# Side-chain edits to an antibody Fv modelled against ribosomal protein uL23

The target was large ribosomal subunit protein uL23 from Verrucomicrobiota.

Target sequence: MNEPFDHLQTVLLTEKATLLSEKENQYVFRVAPRANKLEIKRAVEVLFKKTVVNVNTANFAGKKKRERTASFGRRANWKKAIVTLKEGEKLDLV

Starting antibody Fv, numbered sequentially along each chain: VH: EVQLVESGGGLVQPGGSLRLSCAASGFDIDDYHMTWVRQAPGKGLEWIGYINAYDGSTYYASWAKSRSTISRDTSKNTVYLQMGSLRAEDMAVYYCARLNLLPGIGITAWGQGTTVTVSS VL: AIRMTQSPSSFSASTGDRVTITCQASESIGNALSWYQQKPGKAPKLLIYYADTLASGVPSRFSGSGSGTDFTLTISSLQPEDFATYYCAQSLSSESPLVVFGGGTKVEIK

Predicted complex (target, then binder):
Amino acid sequence: MNEPFDHLQTVLLTEKATLLSEKENQYVFRVAPRANKLEIKRAVEVLFKKTVVNVNTANFAGKKKRERTASFGRRANWKKAIVTLKEGEKLDLV
Amino acid sequence: EVQLVESGGGLVQPGGSLRLSCAASGFDIDDYHMTWVRQAPGKGLEWIGYINAYDGSTYYASWAKSRSTISRDTSKNTVYLQMGSLRAEDMAVYYCARLNLLPGIGITAWGQGTTVTVSS
Amino acid sequence: AIRMTQSPSSFSASTGDRVTITCQASESIGNALSWYQQKPGKAPKLLIYYADTLASGVPSRFSGSGSGTDFTLTISSLQPEDFATYYCAQSLSSESPLVVFGGGTKVEIK
Repeated sequence: MNEPFDHLQTVLLTEKATLLSEKENQYVFRVAPRANKLEIKRAVEVLFKKTVVNVNTANFAGKKKRERTASFGRRANWKKAIVTLKEGEKLDLV
Repeated sequence: EVQLVESGGGLVQPGGSLRLSCAASGFDIDDYHMTWVRQAPGKGLEWIGYINAYDGSTYYASWAKSRSTISRDTSKNTVYLQMGSLRAEDMAVYYCARLNLLPGIGITAWGQGTTVTVSS
Repeated sequence: AIRMTQSPSSFSASTGDRVTITCQASESIGNALSWYQQKPGKAPKLLIYYADTLASGVPSRFSGSGSGTDFTLTISSLQPEDFATYYCAQSLSSESPLVVFGGGTKVEIK
């Protein structure tokens, strides 16, 4: 059975993502590749008890892997979600 | 189905070393941080450290830092723990686990553990 | 570094009892607390995360509460399968990005 946190892999805390959370009330997550927008919305709402008004997703090509055998591969594609919370609501991140 | 299977436990001598393996299935270790936790007989849980899924960087509890190495082989979907200079207090069940770094989530899946016995 | 203190360390209870276990952080950790259940000879399992949210499949008799430094796990009516050891842990906070477990609370059958 899938848990809500199975759809959310991590919060991206890059300089750009931090600015989005402070100025636009938007939070950037790396999410499971198979998670759809409704699953991501529900996961954020259940996990953080907040109201999600929008979810945008984008797919990215995997980066090259560094293998100990000097072989190279490509990581699986990953998905980013930009989640907008209801005005006046914020996530307490760390 | 998420599964974590530890192996490599057994009897080791004081001053020796261990190398534990954790084979993951049902998910890619490139996507989820992995952690090791141990439990001495009759004692509580003790966190050892973790490996970051995306860049492979590692963090350790202060007691573990000088003699522990967490590594991985992503082509085998396997995480490793190496620990040297073993002492009697290192006798424990060692668990591999999946860690979520969202605040308050914690350890979301546990292996069944592998037992390390330290004796002379 | 953050310290997590659980109390009591152990106690005996009867089926049907209301059970309360506490966990105290040495510094505020907001809601960054999880609870784990461990039965003898088994791996721990996640019971409660984000202080008060039940993990999937956890019976509603379990509840979590608290924020900041003081947290409580409550079992409203103890069942035979609930005799186990319970651990709290903080997993991420402004003071410690590391995982820190409490000492555990063993619930024994009376």

All structures and outcomes described here were computed, and none has been confirmed by experiment.

## Trial 1

Heavy-chain His33 in CDR-H1 was changed to Lys, and heavy-chain Asp55 in CDR-H2 to Leu. Predicted affinity decreased, and the starting design was retained.

His33 had only grazed target Thr10, and Asp55 had only grazed target Arg75. The variant could not be placed reliably, so its contacts offered no explanation. Both edits made the binder more positive near a basic part of the target, which may have been unfavorable.

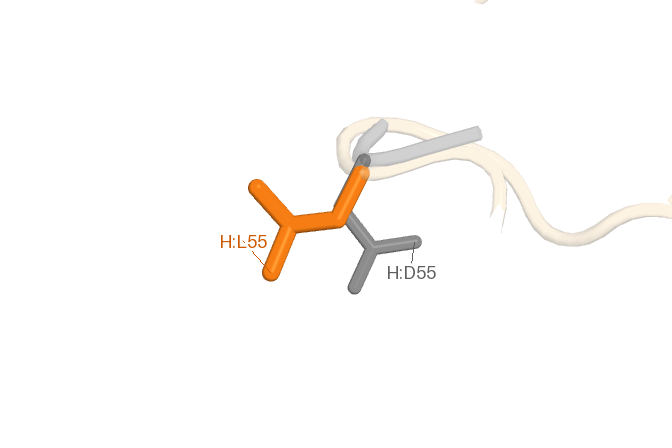
Heavy-chain Asp55 to Leu is laid onto the earlier pose, with the old side chain gray and the new one orange; target residues, blue in these close-ups, are too distant to be drawn. Dashes in these pictures mark polar contacts in a single prediction; the discussion ignores those that don't recur across predictions.

## Trial 2

Three edits were combined: heavy-chain Tyr54 to Val, light-chain Asp52 to Asn and light-chain Ser93 to Gly. Computed binding was essentially unchanged, and none was kept.

In CDR-H2, Tyr54 had rested against target Thr10 and Arg30, with a backbone hydrogen bond to Arg75. The smaller Val still met target Arg30 and made a backbone hydrogen bond to Lys65 instead. Neutral Asn52 in CDR-L2 gave up the salt bridge to target Lys49, while light-chain position 93 had no stable contact either way. Neither the ring nor the salt bridge appeared essential.

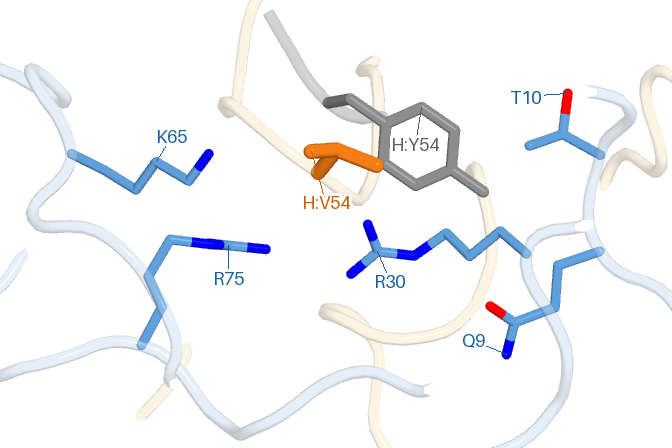
Heavy-chain Tyr54 to Val is shown with target Gln9, Thr10, Arg30, Lys65 and Arg75.

## Trial 3

This trial changed heavy-chain Ala53 to Asp, light-chain Ala55 to Glu and light-chain Ser56 to Asn. Computed binding went down, so the starting design stayed in place.

Ala53 in CDR-H2 had lain at the edge of target Arg75. In CDR-L2, Ala55 had brushed target Glu3, and Ser56 had contacted it and formed a backbone hydrogen bond with it. No dependable pose emerged for the variant. Repulsion between the new Glu55 and target Glu3 was a plausible cause, but was not tested separately.

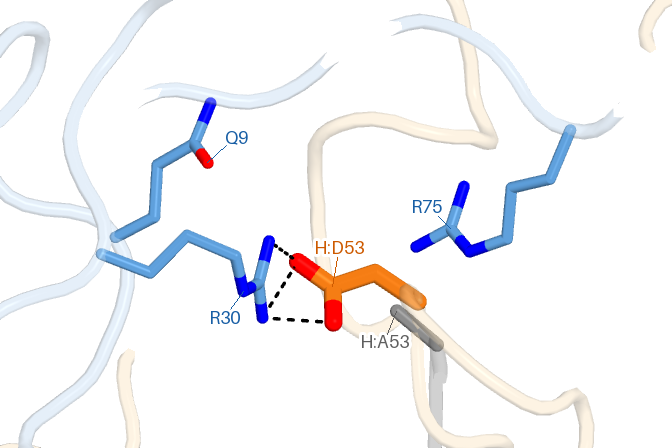
Heavy-chain Ala53 to Asp is shown with target Gln9, Arg30 and Arg75.

## Trial 4

Heavy-chain Leu102 in CDR-H3 was changed to Phe. Predicted affinity held about level, and the edit was not adopted.

Leu102 had occupied a largely hydrophobic patch formed by target Leu8, Thr10, Val11, Phe29 and Phe48. The larger ring kept these contacts and extended to Gln9 and Leu47, and heavy-chain Ile105 also reached target Leu47. The patch therefore had room for an aromatic side chain, although the added contacts brought no evident benefit in this design.

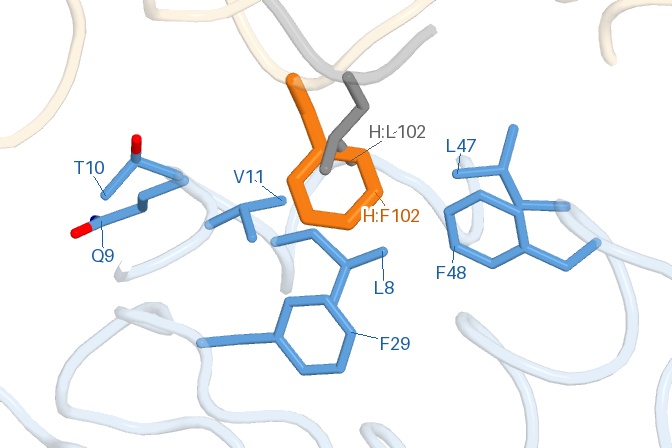
Heavy-chain Leu102 to Phe is shown with target Leu8, Gln9, Thr10, Val11, Phe29, Leu47 and Phe48.

## Trial 5

The edits were heavy-chain Asp30 to Tyr and heavy-chain Tyr54 to Glu. There was no appreciable change in computed binding, and both were set aside.

In CDR-H1, Tyr30 preserved the contact with target Arg75 but lost the salt bridge that Asp30 had made to Lys65. Glu54 barely reached target Arg30 and dropped the other contacts of Tyr54. Heavy-chain Asp28 and Asp31 formed new salt bridges to target Arg75, and light-chain Tyr50 met target Leu47. Hydrogen bonds from heavy-chain Tyr32 to target Asp6 and from light-chain Thr53 to target Lys49 disappeared. These gains and losses may have offset each other.

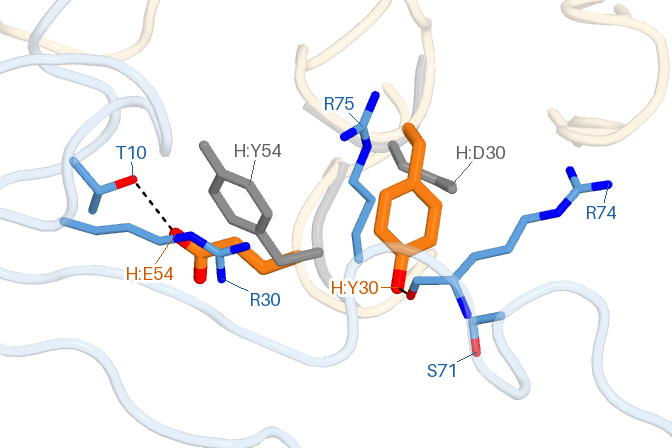
Heavy-chain Asp30 to Tyr and Tyr54 to Glu are shown with target Thr10, Arg30, Ser71, Arg74 and Arg75, with the old binder laid onto the new pose.

## Trial 6

Heavy-chain Asp31 to Tyr, heavy-chain Leu102 to His and light-chain Leu92 to Met were tried together. The combination decreased predicted affinity and was discarded.

Asp31 had formed a salt bridge with target Arg30, Leu102 had filled the hydrophobic patch, and Leu92 in CDR-L3 had leaned on target Val94. The variant's position was too uncertain to assign contacts. Removing the charge and putting a polar ring into the patch could each have contributed.

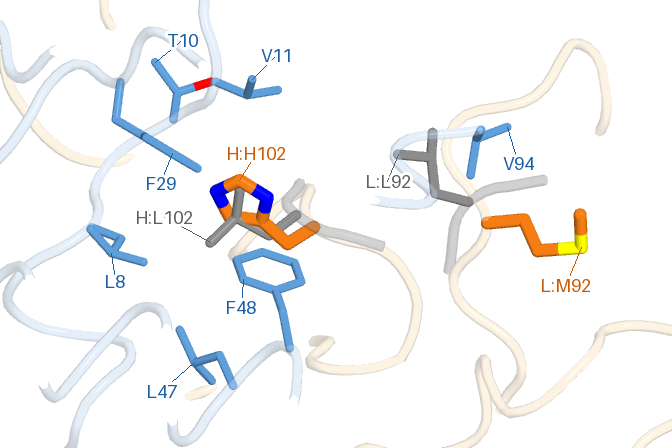
Heavy-chain Leu102 to His and light-chain Leu92 to Met are shown with target Leu8, Thr10, Val11, Phe29, Leu47, Phe48 and Val94.

## Trial 7

Heavy-chain Thr108 in CDR-H3 was changed to Val. Computed binding stayed much the same, and the starting design remained the best design so far.

Both side chains lay against the ring of target Phe5, in a helix near the N terminus. Val has nearly the shape of Thr, with a methyl in place of the hydroxyl, which suggested that this contact did not need the hydroxyl.

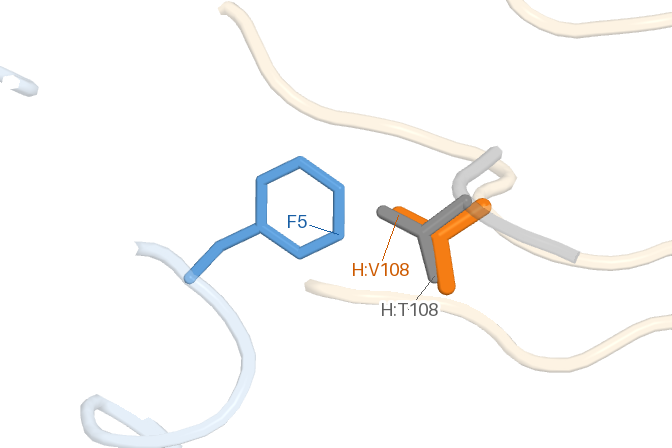
Heavy-chain Thr108 to Val is shown with target Phe5.

## Trial 8

Light-chain Gly30 in CDR-L1 was changed to Arg, and light-chain Ala55 to Gln. Predicted affinity increased, and the variant became the best design so far.

Gly30 had made no lasting contact. The long, positive Arg reached the target's C-terminal tail, where it lay against Asp92, formed a salt bridge with it and hydrogen-bonded to the backbone of Val94. Gln55 only skimmed target Glu3 and Phe5, and light-chain Ser56 lost its close fit against Glu3. The new tail contacts were the likelier source of the gain, although neither edit was tested alone.

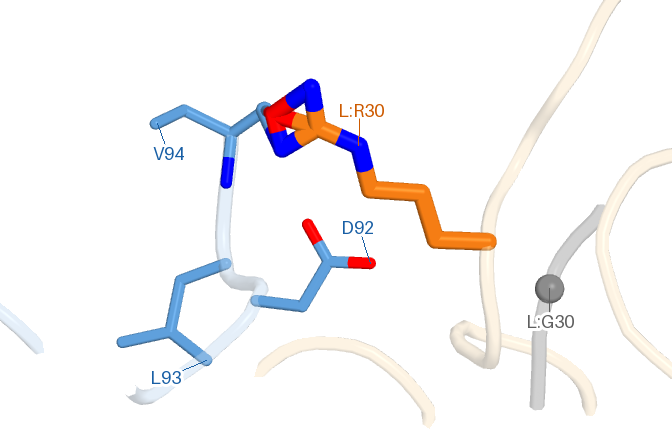
Light-chain Gly30 to Arg is shown with target Asp92, Leu93 and Val94.

## Trial 9

Heavy-chain Leu102 to Asn was paired with light-chain Ser56 to Arg. Computed binding went down sharply, and the trial 8 design was retained.

Leu102 had contacted target Leu8, Thr10, Val11 and Phe29, and the backbone of Ser56 had hydrogen-bonded to target Glu3. The variant had no trustworthy pose. An amide is costly to bury among hydrophobic side chains, so Asn102 was a likely cause, but Arg56 could not be excluded.

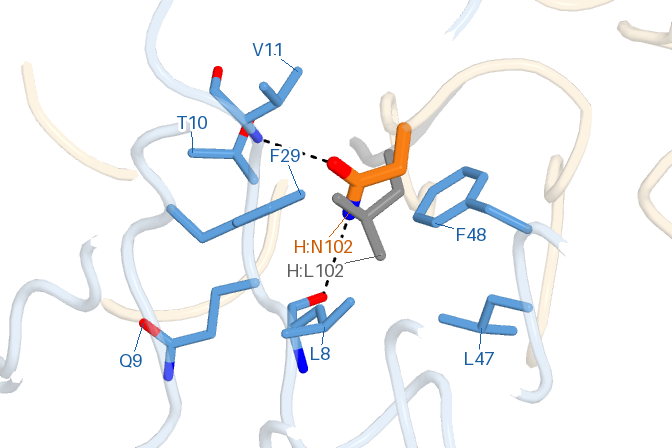
Heavy-chain Leu102 to Asn is shown with target Leu8, Gln9, Thr10, Val11, Phe29, Leu47 and Phe48.

## Trial 10

Heavy-chain Leu102 alone was changed to Thr. Predicted affinity decreased, and Leu was kept.

The shorter, more polar Thr retained only target Val11, losing Leu8, Thr10 and Phe29. Neighboring heavy-chain Pro103 also left target Leu93, while light-chain Gln55 settled against target Phe5. This single edit tied the loss to position 102, probably because Thr left the hydrophobic patch underfilled.

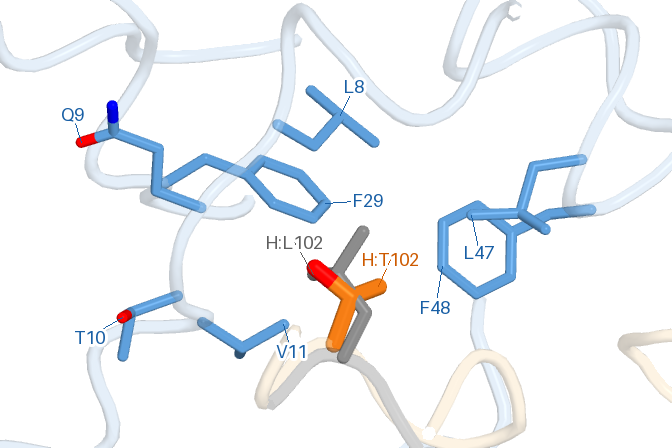
Heavy-chain Leu102 to Thr is shown with target Leu8, Gln9, Thr10, Val11, Phe29, Leu47 and Phe48.

## Trial 11

The edits were heavy-chain Gly56 to Ser, heavy-chain Pro103 to Val and light-chain Tyr49 to Ser. Together they sent computed binding down, and none was carried forward.

Heavy-chain position 56 still made no stable contact, and Val103 met target Leu93 as Pro had. The framework residue Tyr49 had covered target Phe5 and Leu47, whereas Ser only grazed Leu47. The pose shifted, and heavy-chain Ile105 and Thr108 also lost Phe5.

Heavy-chain Tyr54 traded its hydrogen bond to target Arg75 for one to Arg30, and heavy-chain Ile105 and light-chain Thr53 gained contacts with target Leu47. These apparently did not compensate for uncovering Phe5, though no edit was isolated.

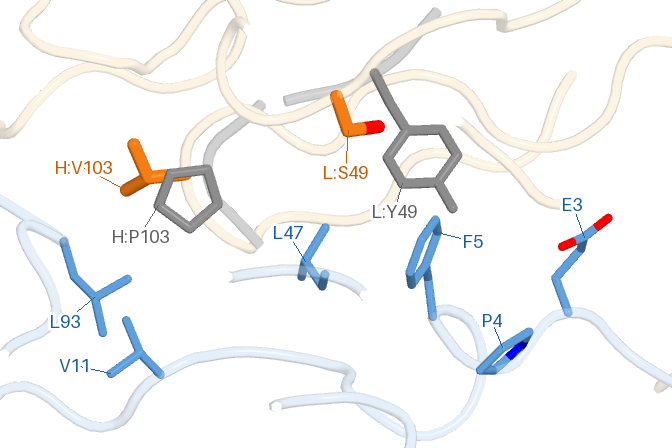
Light-chain Tyr49 to Ser and heavy-chain Pro103 to Val are shown with target Glu3, Pro4, Phe5, Val11, Leu47 and Leu93.

## Trial 12

Heavy-chain Tyr54 was changed to Phe. Predicted affinity scarcely moved, leaving the trial 8 design as the best design so far.

In that design, Tyr54 had touched target Arg30 and hydrogen-bonded to Gln9 and, through the backbone, to Arg75. Phe lost these bonds but lay against target Gln9, Thr10 and Arg30. Light-chain Ser56 also lost its hydrogen bond to target Glu3. As in trials 2 and 5, heavy-chain position 54 appeared tolerant.

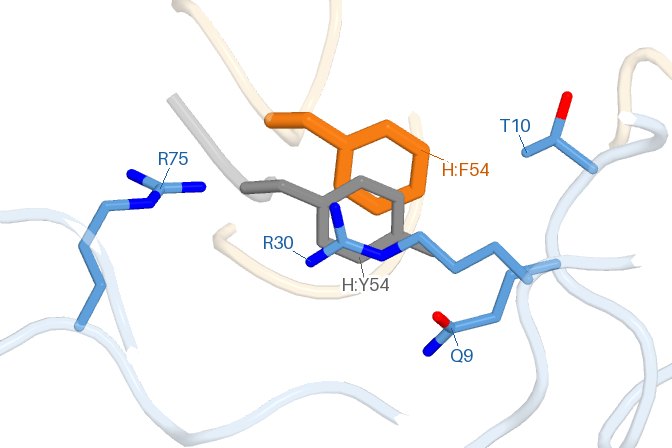
Heavy-chain Tyr54 to Phe is shown with target Gln9, Thr10, Arg30 and Arg75.

## Trial 13

Three edits were made in heavy-chain CDR-H3: Asn100 to Val, Pro103 to Met and Thr108 to Val. Computed binding went up by a large margin, and all three were carried forward.

Asn100 had hydrogen-bonded to the backbone of target Phe5 and Leu8, whereas Val100 made a nonpolar contact with Phe5, which Val108 also touched. The flexible Met103 reached target Leu47 and Phe48 in place of the proline's contact with Leu93. The pose shifted, bringing heavy-chain Phe27 and Tyr32 onto target Met1 and heavy-chain Asp31 onto target Pro33. Heavy-chain Tyr54 lost its hydrogen bonds, and heavy-chain Leu102 lost target Phe29.

A more hydrophobic loop probably suited these nonpolar helical residues. Val108 alone had been neutral in trial 7, which pointed to the other edits or to the combination.

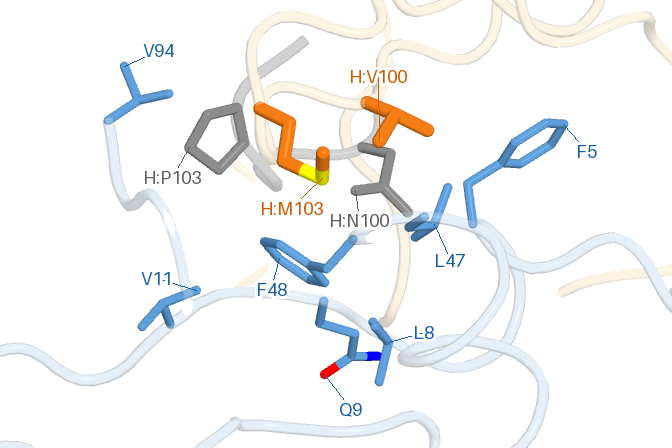
Heavy-chain Pro103 to Met and Asn100 to Val are shown with target Phe5, Leu8, Gln9, Val11, Leu47, Phe48 and Val94.

## Trial 14

Light-chain Arg30 was changed to Leu, and light-chain Tyr50 in CDR-L2 to Trp. A decrease in predicted affinity followed, and the trial 13 design was retained.

Leu30 kept the contact with target Val94 but could not reproduce the arginine's salt bridge to Asp92 or hydrogen bond to the Leu93 backbone. Trp50 covered target Leu47 and Phe48, where Tyr had only brushed Leu47. Heavy-chain Met103 moved from target Leu47 to Leu93, light-chain Gln55 met target Phe5, and light-chain Asp52 lost its salt bridge to target Lys49. The lost polar contacts may have outweighed the added packing, or the bulky Trp may have crowded its neighbors.

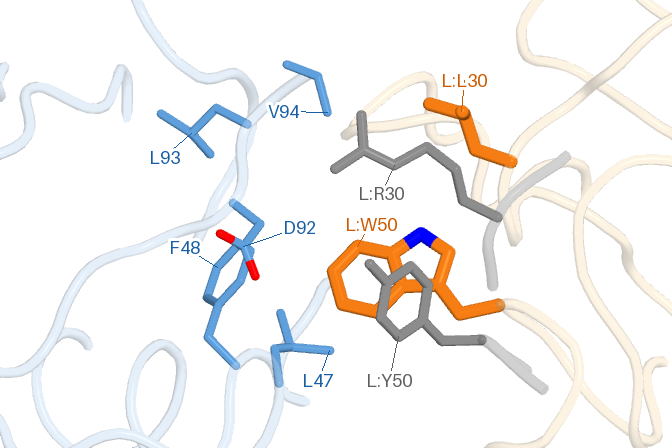
Light-chain Arg30 to Leu and Tyr50 to Trp are shown with target Leu47, Phe48, Asp92, Leu93 and Val94.

## Trial 15

Heavy-chain Leu102 to Phe was tried again, now on the trial 13 design. Predicted affinity increased, making this variant the best design so far.

In the shifted pose, Leu102 had reached only target Leu8 and Thr10. Phe kept both and added Gln9, Val11, Phe29, Leu47 and Phe48. Heavy-chain Asp28 and Asp31 gained salt bridges to target Arg34, and heavy-chain Met103 exchanged target Leu47 for Leu93. The same edit had been neutral in trial 4, when Leu already covered most of the patch. Here the ring probably filled space that the remodelled loop had left open.

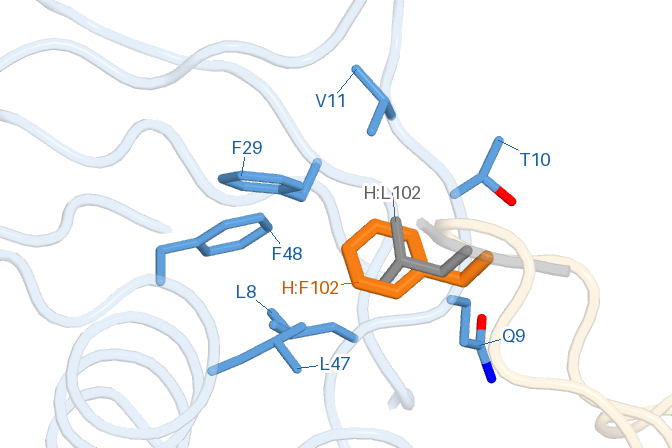
Heavy-chain Leu102 to Phe is shown with target Leu8, Gln9, Thr10, Val11, Phe29, Leu47 and Phe48.

## Trial 16

Heavy-chain Gly26 in CDR-H1 was changed to Ser, and heavy-chain Phe102 to Gln. Computed binding went down steeply, and both edits were rejected.

Gly26 had been in marginal contact with target Met1, whereas Phe102 had spanned the hydrophobic patch. The variant could not be positioned with confidence. Replacing the ring with a polar amide was the more probable cause, consistent with the other polar residues tried there, although Ser26 might also have disturbed its loop.

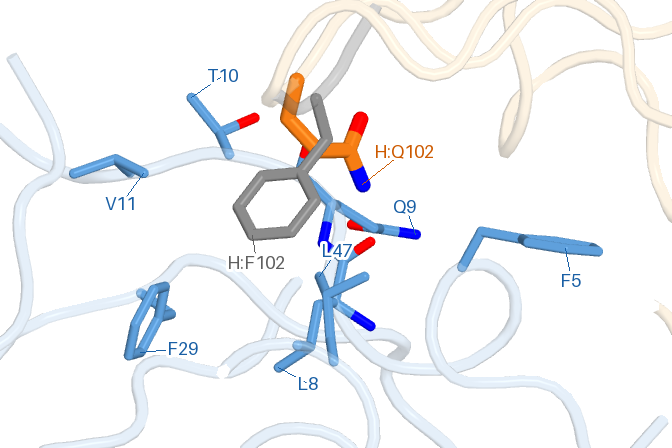
Heavy-chain Phe102 to Gln is laid onto the earlier pose, with target Phe5, Leu8, Gln9, Thr10, Val11, Phe29 and Leu47.

## Final design and target preferences

The trial 15 design was the best overall. It carried heavy-chain Val100, Phe102, Met103 and Val108, with light-chain Arg30 and Gln55. Its predicted affinity was far higher than that of the starting design, and its interface was modelled with moderate confidence.

Final sequence: VH: EVQLVESGGGLVQPGGSLRLSCAASGFDIDDYHMTWVRQAPGKGLEWIGYINAYDGSTYYASWAKSRSTISRDTSKNTVYLQMGSLRAEDMAVYYCARLVLFMGIGIVAWGQGTTVTVSS VL: AIRMTQSPSSFSASTGDRVTITCQASESIRNALSWYQQKPGKAPKLLIYYADTLQSGVPSRFSGSGSGTDFTLTISSLQPEDFATYYCAQSLSSESPLVVFGGGTKVEIK

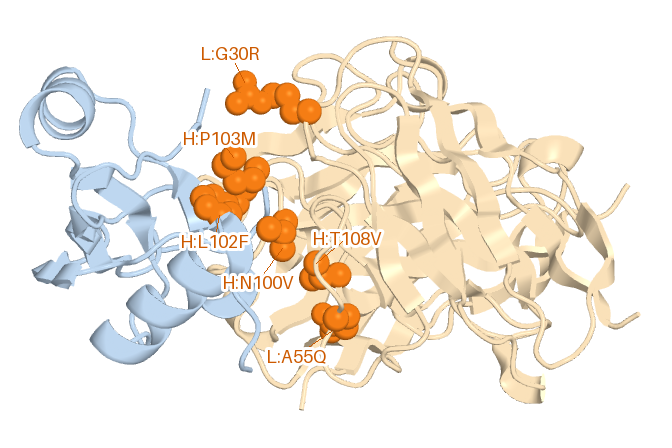
The whole final complex is shown with the target pale blue, the binder pale orange and the side chains that differ from the start as orange spheres.

The predictions favored a hydrophobic center. Heavy-chain position 102 needed a large nonpolar side chain for the patch around target Leu8, Val11, Phe29, Leu47 and Phe48, with Phe preferred once CDR-H3 had been remodelled. Beside it, heavy-chain Met103 covered target Phe48 and Leu93. Target Phe5 was enclosed by heavy-chain Val100, Ile105 and Val108 and light-chain Leu46 and Tyr49.

Around this center, the favored design matched charges. Light-chain Arg30 paired with target Asp92, heavy-chain Arg98 with target Asp6, and heavy-chain Asp28 and Asp31 with target Arg34. Heavy-chain position 54 and the salt bridge from light-chain Asp52 to target Lys49 appeared less demanding.

The predictions argued most clearly against small or polar residues at heavy-chain position 102. On weaker evidence from combined edits, they also disfavored shrinking light-chain Tyr49, removing the charge of light-chain Arg30 and placing an acidic side chain beside target Glu3.